# Interface mutations in an antibody Fv against a Vibrio DUF3283 protein

The starting design is an antibody Fv modelled against a helical surface of a DUF3283 family protein from Vibrio.

Target sequence: MITHSTMSFNLANKSSQDRLRIELDKQASYIVWQLKQGKTTVDEVNSKLRSFREEQDKDWFIESLEHYKKIMGVS

Starting design: VH: QVQLVQSGAEVKKPGSSVKVSCKASGYTSIYGLFNWVRQAPGQGLEYLGIILEGSGFTNYNEKFKGRVTITADKSTSTAYMELSSLRSEDTAVYYCARPEWKGGRLSHVLAVWGQGTMVTVSS VL: DVVMTQSPLSLPVTLGQPASISCRSSQSLLSSDGNTDLYWFQQRPGQSPRRLIYQVSNLDSGVPDRFSGSGSGTDFTLKISRVEAEDVGVYYCMQGLQVPYTFGQGTKLEIK

Computed backbone of the complex, before any changes:
Amino acid sequence: MITHSTMSFNLANKSSQDRLRIELDKQASYIVWQLKQGKTTVDEVNSKLRSFREEQDKDWFIESLEHYKKIMGVS
Amino acid sequence: QVQLVQSGAEVKKPGSSVKVSCKASGYTSIYGLFNWVRQAPGQGLEYLGIILEGSGFTNYNEKFKGRVTITADKSTSTAYMELSSLRSEDTAVYYCARPEWKGGRLSHVLAVWGQGTMVTVSS
Amino acid sequence: DVVMTQSPLSLPVTLGQPASISCRSSQSLLSSDGNTDLYWFQQRPGQSPRRLIYQVSNLDSGVPDRFSGSGSGTDFTLKISRVEAEDVGVYYCMQGLQVPYTFGQGTKLEIK
């Protein structure tokens, strides 16, 4: 019997940290777009930053925010 | 691990349009940010613009505004660059490029490059 | 647009000797995030560009440690401590501070 469960577990496990990092990146891209469109405020963004429980998550999110601000020309 | 594979070479007449594709593959292919850069024979590198696949946001080099259109298809992880009203000076290799994730960090601009697509504009 | 100016444009070097390439920007490349958005690329004959260095001095994965970058503000330098045959190609600096990203004219490195 071939152990396909080992392969299945490996594929599922590969995405946990990568998925979170990617998800935070997508959220940051969207928020910067909202700032550019005037659909959110700096105060609302700061409120989101305060909501992070883990410093790594916050740091990843900030890294992505700064990235998209440069791309979209948002200060 | 991330690869950018571009469409094949094209020969075009002046005044026509060309559309070059760039497909991202690999497990990070779900990251939808594409830059386009070109290089005329024997010349330097020239930036065309960027697309953010998720929002559809584009930002073009003003030199090409009105002639360049960058689009993306999220379902296929493919970006497209279309250049219209072609002139002989548009003869160049066209590259796509993007940032890369490295150690959970964004490795910044133009980390990964496609193989290039030669576009030749001649009568 | 930010203008990037490289020197020299042609750089013949004896194998095993050091090489140095200068890049100057028309404005500071210091970003509000505290990083300086200066990048170096290598293009070997017939190949796509390859990023060597990001944000002034950070070597990309797989880049030999004989390459180094330095500088700040508007003045930047790429150094190769001992040139090898595989280093032949054209080197570009680039600013990544604002779109459109802009490149230097390129420096063609050749073994003499």

H: and L: mark the binder's heavy and light chains, each numbered sequentially; unprefixed residues belong to the target. CDR-H2 covers Trp33, Tyr68, Ile71 and Met72, CDR-H1 and CDR-H3 reach Ile22, Asp25 and His67, and two CDR-L1 aspartates pair with Lys70. All structures and binding effects are computed, not measured.

## 1. H:Ile30 and H:Leu52

Mutating H: isoleucine 30 to glutamate and H: leucine 52 to tryptophan is predicted to impair binding. Position 30 trades packing against Ile22 for a salt bridge to Lys26. The tryptophan reaches Ser29 and keeps Met72 but loses Tyr68 and Ile71, perhaps because it is too bulky.

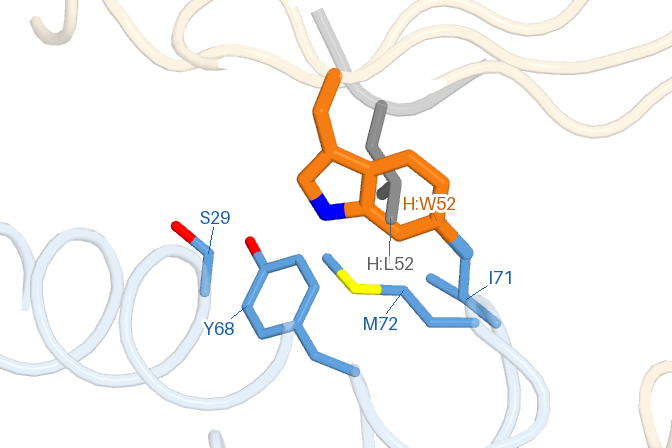
H: leucine 52 to tryptophan (old side chain gray, new orange), with target Ser29, Tyr68, Ile71 and Met72 in blue. The close-ups each come from a single predicted structure, whose polar contacts are dashed; a bond that most other predictions lack is treated as absent in the text.

## 2. H:Leu52 and H:Leu106

With H: leucine 52 to methionine and H: leucine 106 to lysine, the design ranks about the same, and neither is kept. Flexible methionine preserves leucine's contacts and adds Ser29. H:Lys106 replaces packing against His67 with a hydrogen bond and pairs with Asp25, without evident net benefit.

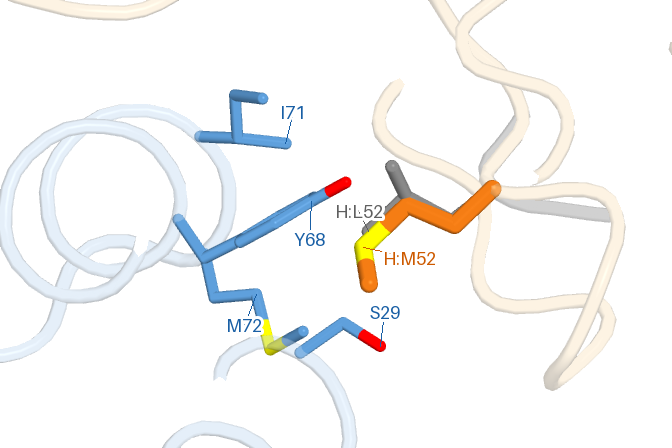
H: leucine 52 to methionine, with target Ser29, Tyr68, Ile71 and Met72.

## 3. H:Ile30 and H:Phe57

Changing H: isoleucine 30 to lysine and H: phenylalanine 57 to methionine gives a predicted loss. Originally, the isoleucine touches Ile22 and the ring covers Lys36, Ile71 and Met72. Lost aromatic packing may matter, but the variant cannot be placed reliably.

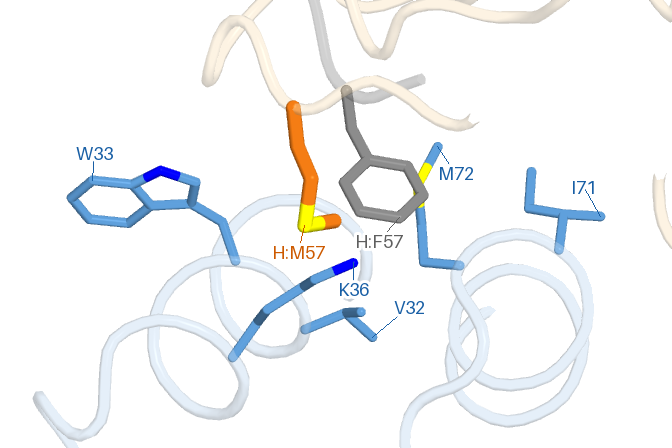
H: phenylalanine 57 to methionine, with target Trp33, Lys36, Ile71 and Met72.

## 4. H:Leu52 and L:Ser31

Combining H: leucine 52 to glutamine with L: serine 31 to threonine ranks far worse. The leucine lies against Tyr68, Ile71 and Met72, while the serine only grazes Lys70. An amide may suit that nonpolar patch poorly, though the new pose is uncertain.

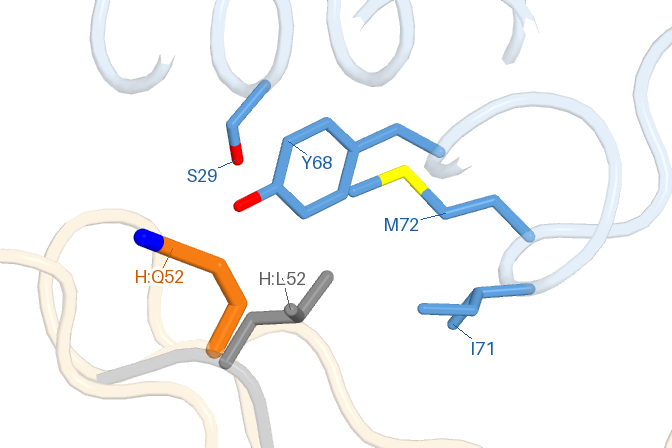
H: leucine 52 to glutamine, with target Ser29, Tyr68, Ile71 and Met72.

## 5. H:Phe57 and H:Asn59

Together, H: phenylalanine 57 to leucine and H: asparagine 59 to aspartate are predicted to destabilize the complex. Both original residues hold Ile71, the ring by packing and the amide by hydrogen bonding to its backbone. No dependable pose shows whether either contact survives.

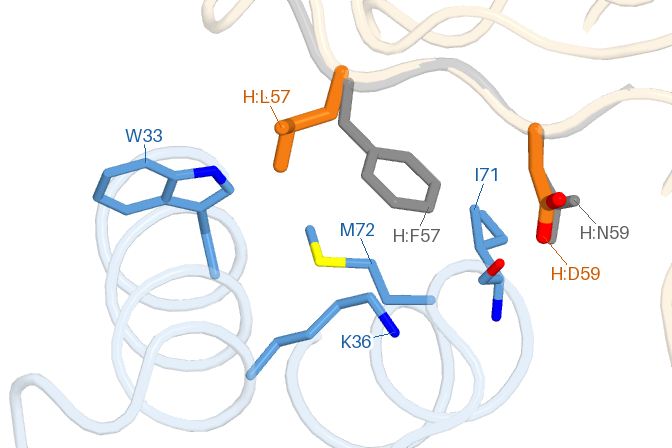
H: phenylalanine 57 to leucine and H: asparagine 59 to aspartate, overlaid on the earlier pose, with target Trp33, Lys36, Ile71 and Met72.

## 6. H:Tyr27 and L:Ser31

The variant carrying H: tyrosine 27 to phenylalanine and L: serine 31 to proline ranks worse. The original residues merely brush Lys14 and Lys70, respectively, and the new placement is unresolved, so contacts offer no explanation.

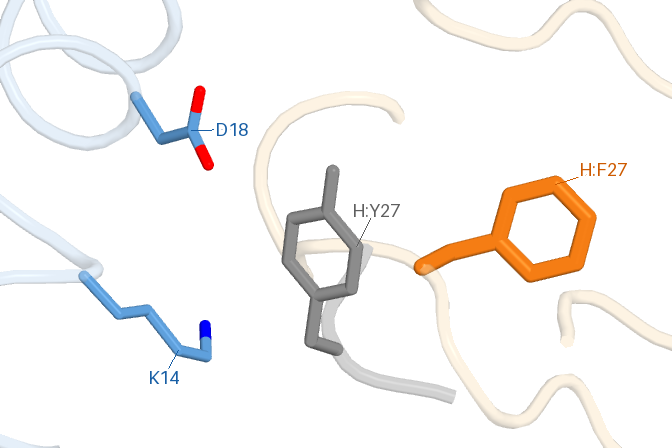
H: tyrosine 27 to phenylalanine, overlaid on the earlier pose, with target Lys14 and Asp18.

## 7. H:Ile30 and L:Asp37

Mutating H: isoleucine 30 to lysine and L: aspartate 37 to alanine leaves predicted binding essentially unchanged. Their Ile22 packing and Lys70 salt bridge disappear, and H:Leu52 loses Ile71. A new hydrogen bond from L:Ser31 to Lys70 may partly compensate. The starting design remains the current lead.

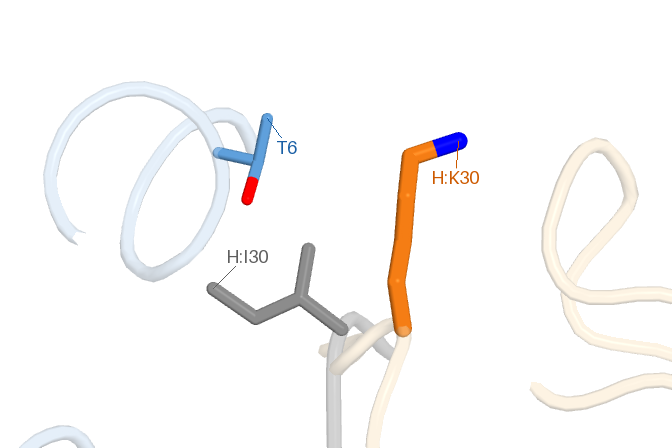
H: isoleucine 30 to lysine, with target Thr6 and the old binder overlaid on the new pose.

## 8. H:Leu52 and H:Ser55

Changing H: leucine 52 to histidine and H: serine 55 to isoleucine is predicted to improve binding. Histidine gives up Ile71 and Met72, keeps Tyr68 and hydrogen bonds to Ser29, suggesting that a compact polar ring fits here. Isoleucine retains serine's contact with Trp33 while offering more nonpolar surface, and H:Phe57 now reaches Trp33 too. Both mutations enter the current lead.

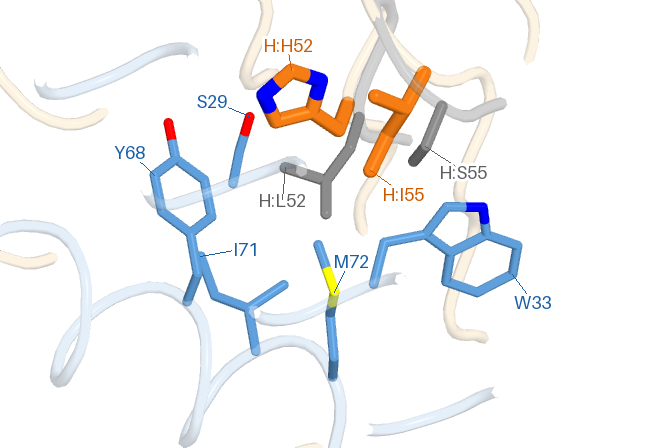
H: leucine 52 to histidine and H: serine 55 to isoleucine, with target Ser29, Trp33 and Tyr68.

## 9. H:Gly104 and L:Leu97

Together, H: glycine 104 to leucine and L: leucine 97 to aspartate are predicted to stabilize the complex. H:Leu104 keeps glycine's backbone hydrogen bond to Arg21 and adds packing against Gln17, Asp18, Arg21 and Trp60. L:Asp97, like its predecessor, only skims Lys70, but brings a complementary charge. Either could contribute, and both are carried forward.

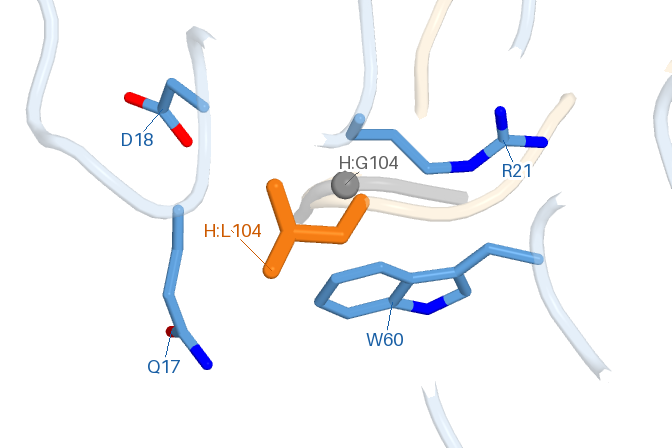
H: glycine 104 to leucine, with target Gln17, Asp18, Arg21 and Trp60.

## 10. H:Tyr27 and H:Arg105

With H: tyrosine 27 to leucine and H: arginine 105 to phenylalanine, the design ranks worse than the current lead. Position 27 loses its marginal Lys14 contact. Uncharged phenylalanine cannot keep arginine's salt bridge to Glu63, and the H:Leu106 backbone hydrogen bond to Glu63 also goes, plausibly adding to the cost.

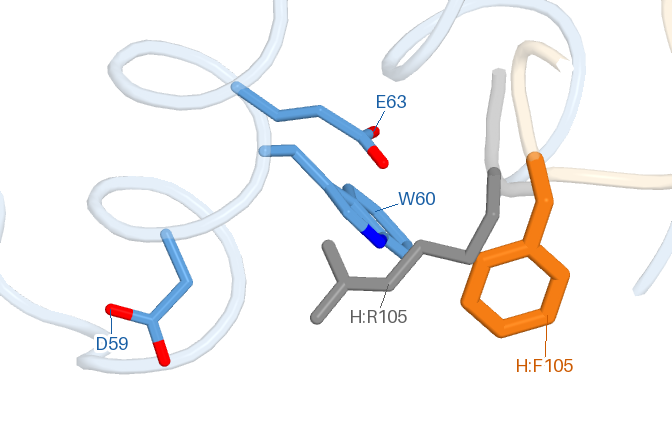
H: arginine 105 to phenylalanine, with target Asp59, Trp60 and Glu63.

## 11. H:Gly54 and L:Tyr101

Mutating H: glycine 54 to isoleucine and L: tyrosine 101 to isoleucine gives a large predicted loss. The glycine makes no persistent contact, and the tyrosine scarcely reaches Ile71. Branched side chains might distort these loops, but no trustworthy pose confirms this.

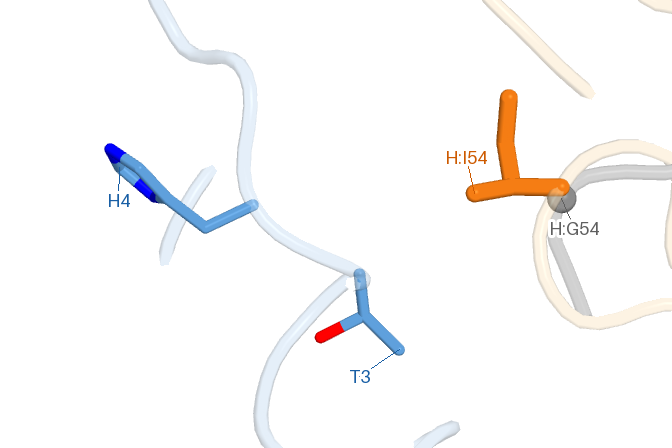
H: glycine 54 to isoleucine, with target Thr3 and His4.

## 12. H:Leu33 and H:Leu104

Combining H: leucine 33 to phenylalanine with H: leucine 104 to serine is predicted to impair binding severely. Phenylalanine keeps Tyr68 and Ile71 but loses His67. Serine gives up packing against Gln17 and Asp18 while adding a backbone hydrogen bond to Asp18. Polar links to Ser29 and Glu63 vanish elsewhere, suggesting wider disruption.

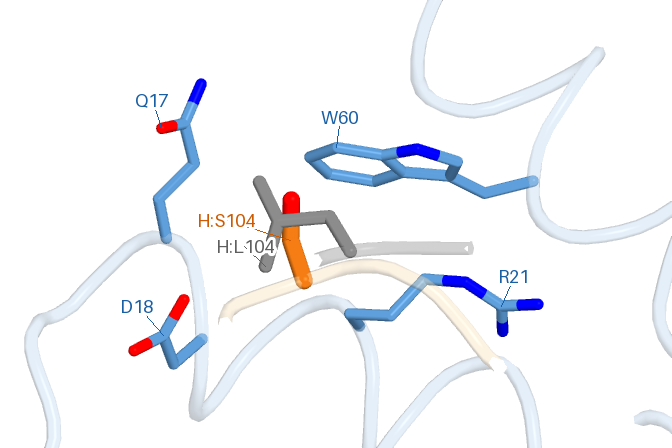
H: leucine 104 to serine, with target Gln17, Asp18, Arg21 and Trp60.

## 13. H:Pro99 and H:Leu104

Changing H: proline 99 to asparagine and H: leucine 104 to isoleucine yields a predicted gain, and both join the current lead. Proline's faint His67 contact and leucine's packing disappear, and neither replacement touches the target consistently.

The benefit may be indirect, since the pose shifts. H:Ile55 gains Ser29, H:Trp101 exchanges Asp25 for Asp18, and H:Leu106 exchanges Glu63 for Arg21.

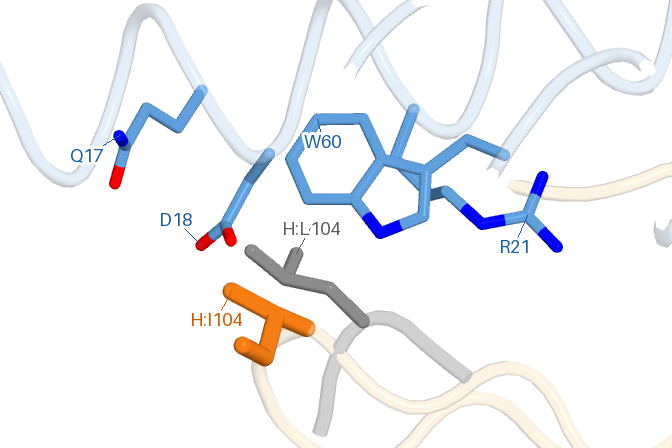
H: leucine 104 to isoleucine, with target Gln17, Asp18, Arg21 and Trp60.

## 14. H:Gly103 and L:Asp37

The variant carrying H: glycine 103 to asparagine and L: aspartate 37 to tyrosine ranks far worse. Position 103 stays without lasting contacts, while tyrosine replaces the Lys70 salt bridge with packing. CDR-H3 contacts with Asp18, Arg21 and Asp25 also rearrange. Because alanine is tolerated at position 37 in trial 7, tyrosine's bulk or glycine's removal may matter more than charge.

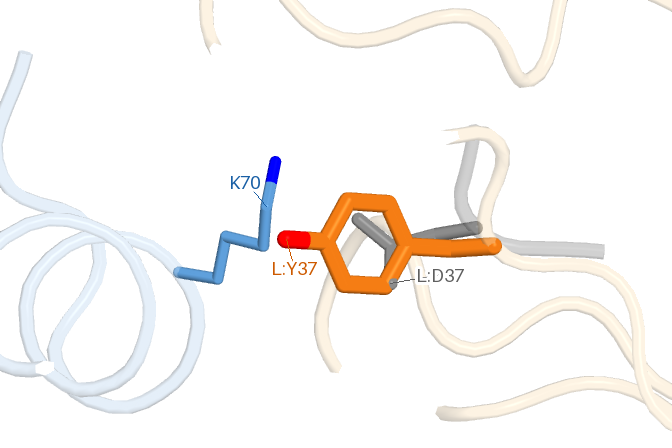
L: aspartate 37 to tyrosine, with target Lys70.

## 15. H:Leu33 and L:Tyr101

Together, H: leucine 33 to isoleucine and L: tyrosine 101 to leucine are predicted to destabilize the complex greatly. H:Ile33 keeps Tyr68 but loses Ile71, and L:Leu101 lacks tyrosine's glancing contacts with His67 and Ile71. Poorer coverage of Ile71 may contribute.

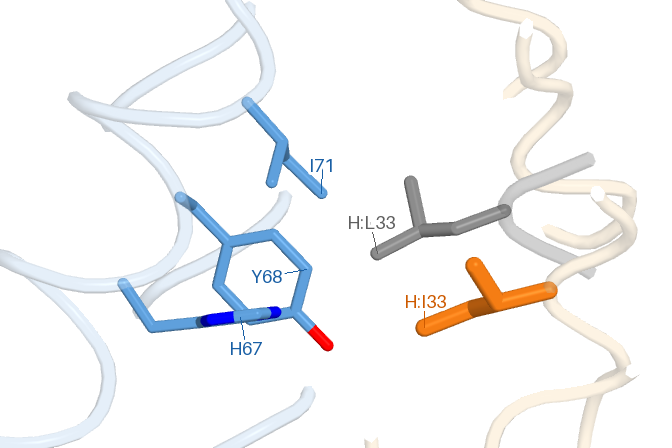
H: leucine 33 to isoleucine, with target His67, Tyr68 and Ile71.

## Final design and target preferences

The best design, from trial 13, ranks far better than the start and has a confidently predicted interface. It carries H:His52, H:Ile55, H:Asn99, H:Ile104 and L:Asp97.

Final design: VH: QVQLVQSGAEVKKPGSSVKVSCKASGYTSIYGLFNWVRQAPGQGLEYLGIIHEGIGFTNYNEKFKGRVTITADKSTSTAYMELSSLRSEDTAVYYCARNEWKGIRLSHVLAVWGQGTMVTVSS VL: DVVMTQSPLSLPVTLGQPASISCRSSQSLLSSDGNTDLYWFQQRPGQSPRRLIYQVSNLDSGVPDRFSGSGSGTDFTLKISRVEAEDVGVYYCMQGDQVPYTFGQGTKLEIK

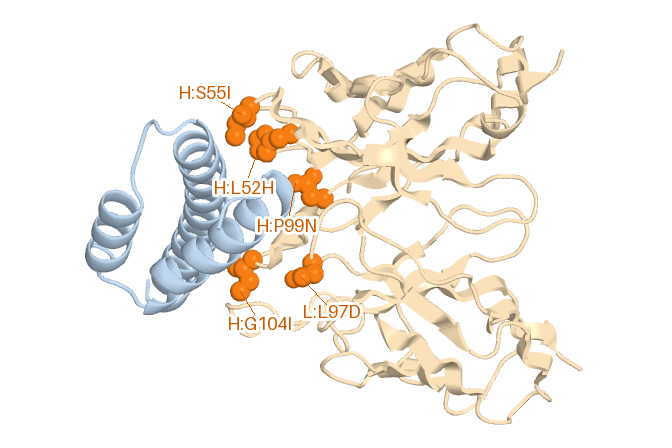
The final complex, with the target pale blue, the binder pale orange and side chains differing from the start as orange spheres.

The predictions favor nonpolar coverage of Trp33, Tyr68, Ile71 and Met72: aliphatic side chains at H:33, H:50 and H:55, and an aromatic ring at H:57. Beside these, they favor histidine at H:52 and an amide at H:59 that hydrogen bonds to the Ile71 backbone.

They also favor acidic and polar partners around Lys70, where L:Asp37 and L:Asp97 form salt bridges and L:Ser31 a hydrogen bond. In CDR-H3, H:Trp101 and H:Leu106 supply packing around Arg21, while H:His108 hydrogen bonds to Asp25.

Since mutations come in pairs, individual effects remain inferences. The predictions argue against tryptophan or glutamine at H:52, tyrosine at L:37, and the tested replacements of H:Leu33, H:Phe57 and H:Arg105. Residues with little target contact also deserve caution, as changes to H:Tyr27, H:Gly54, H:Gly103 and L:Tyr101 all accompany predicted losses.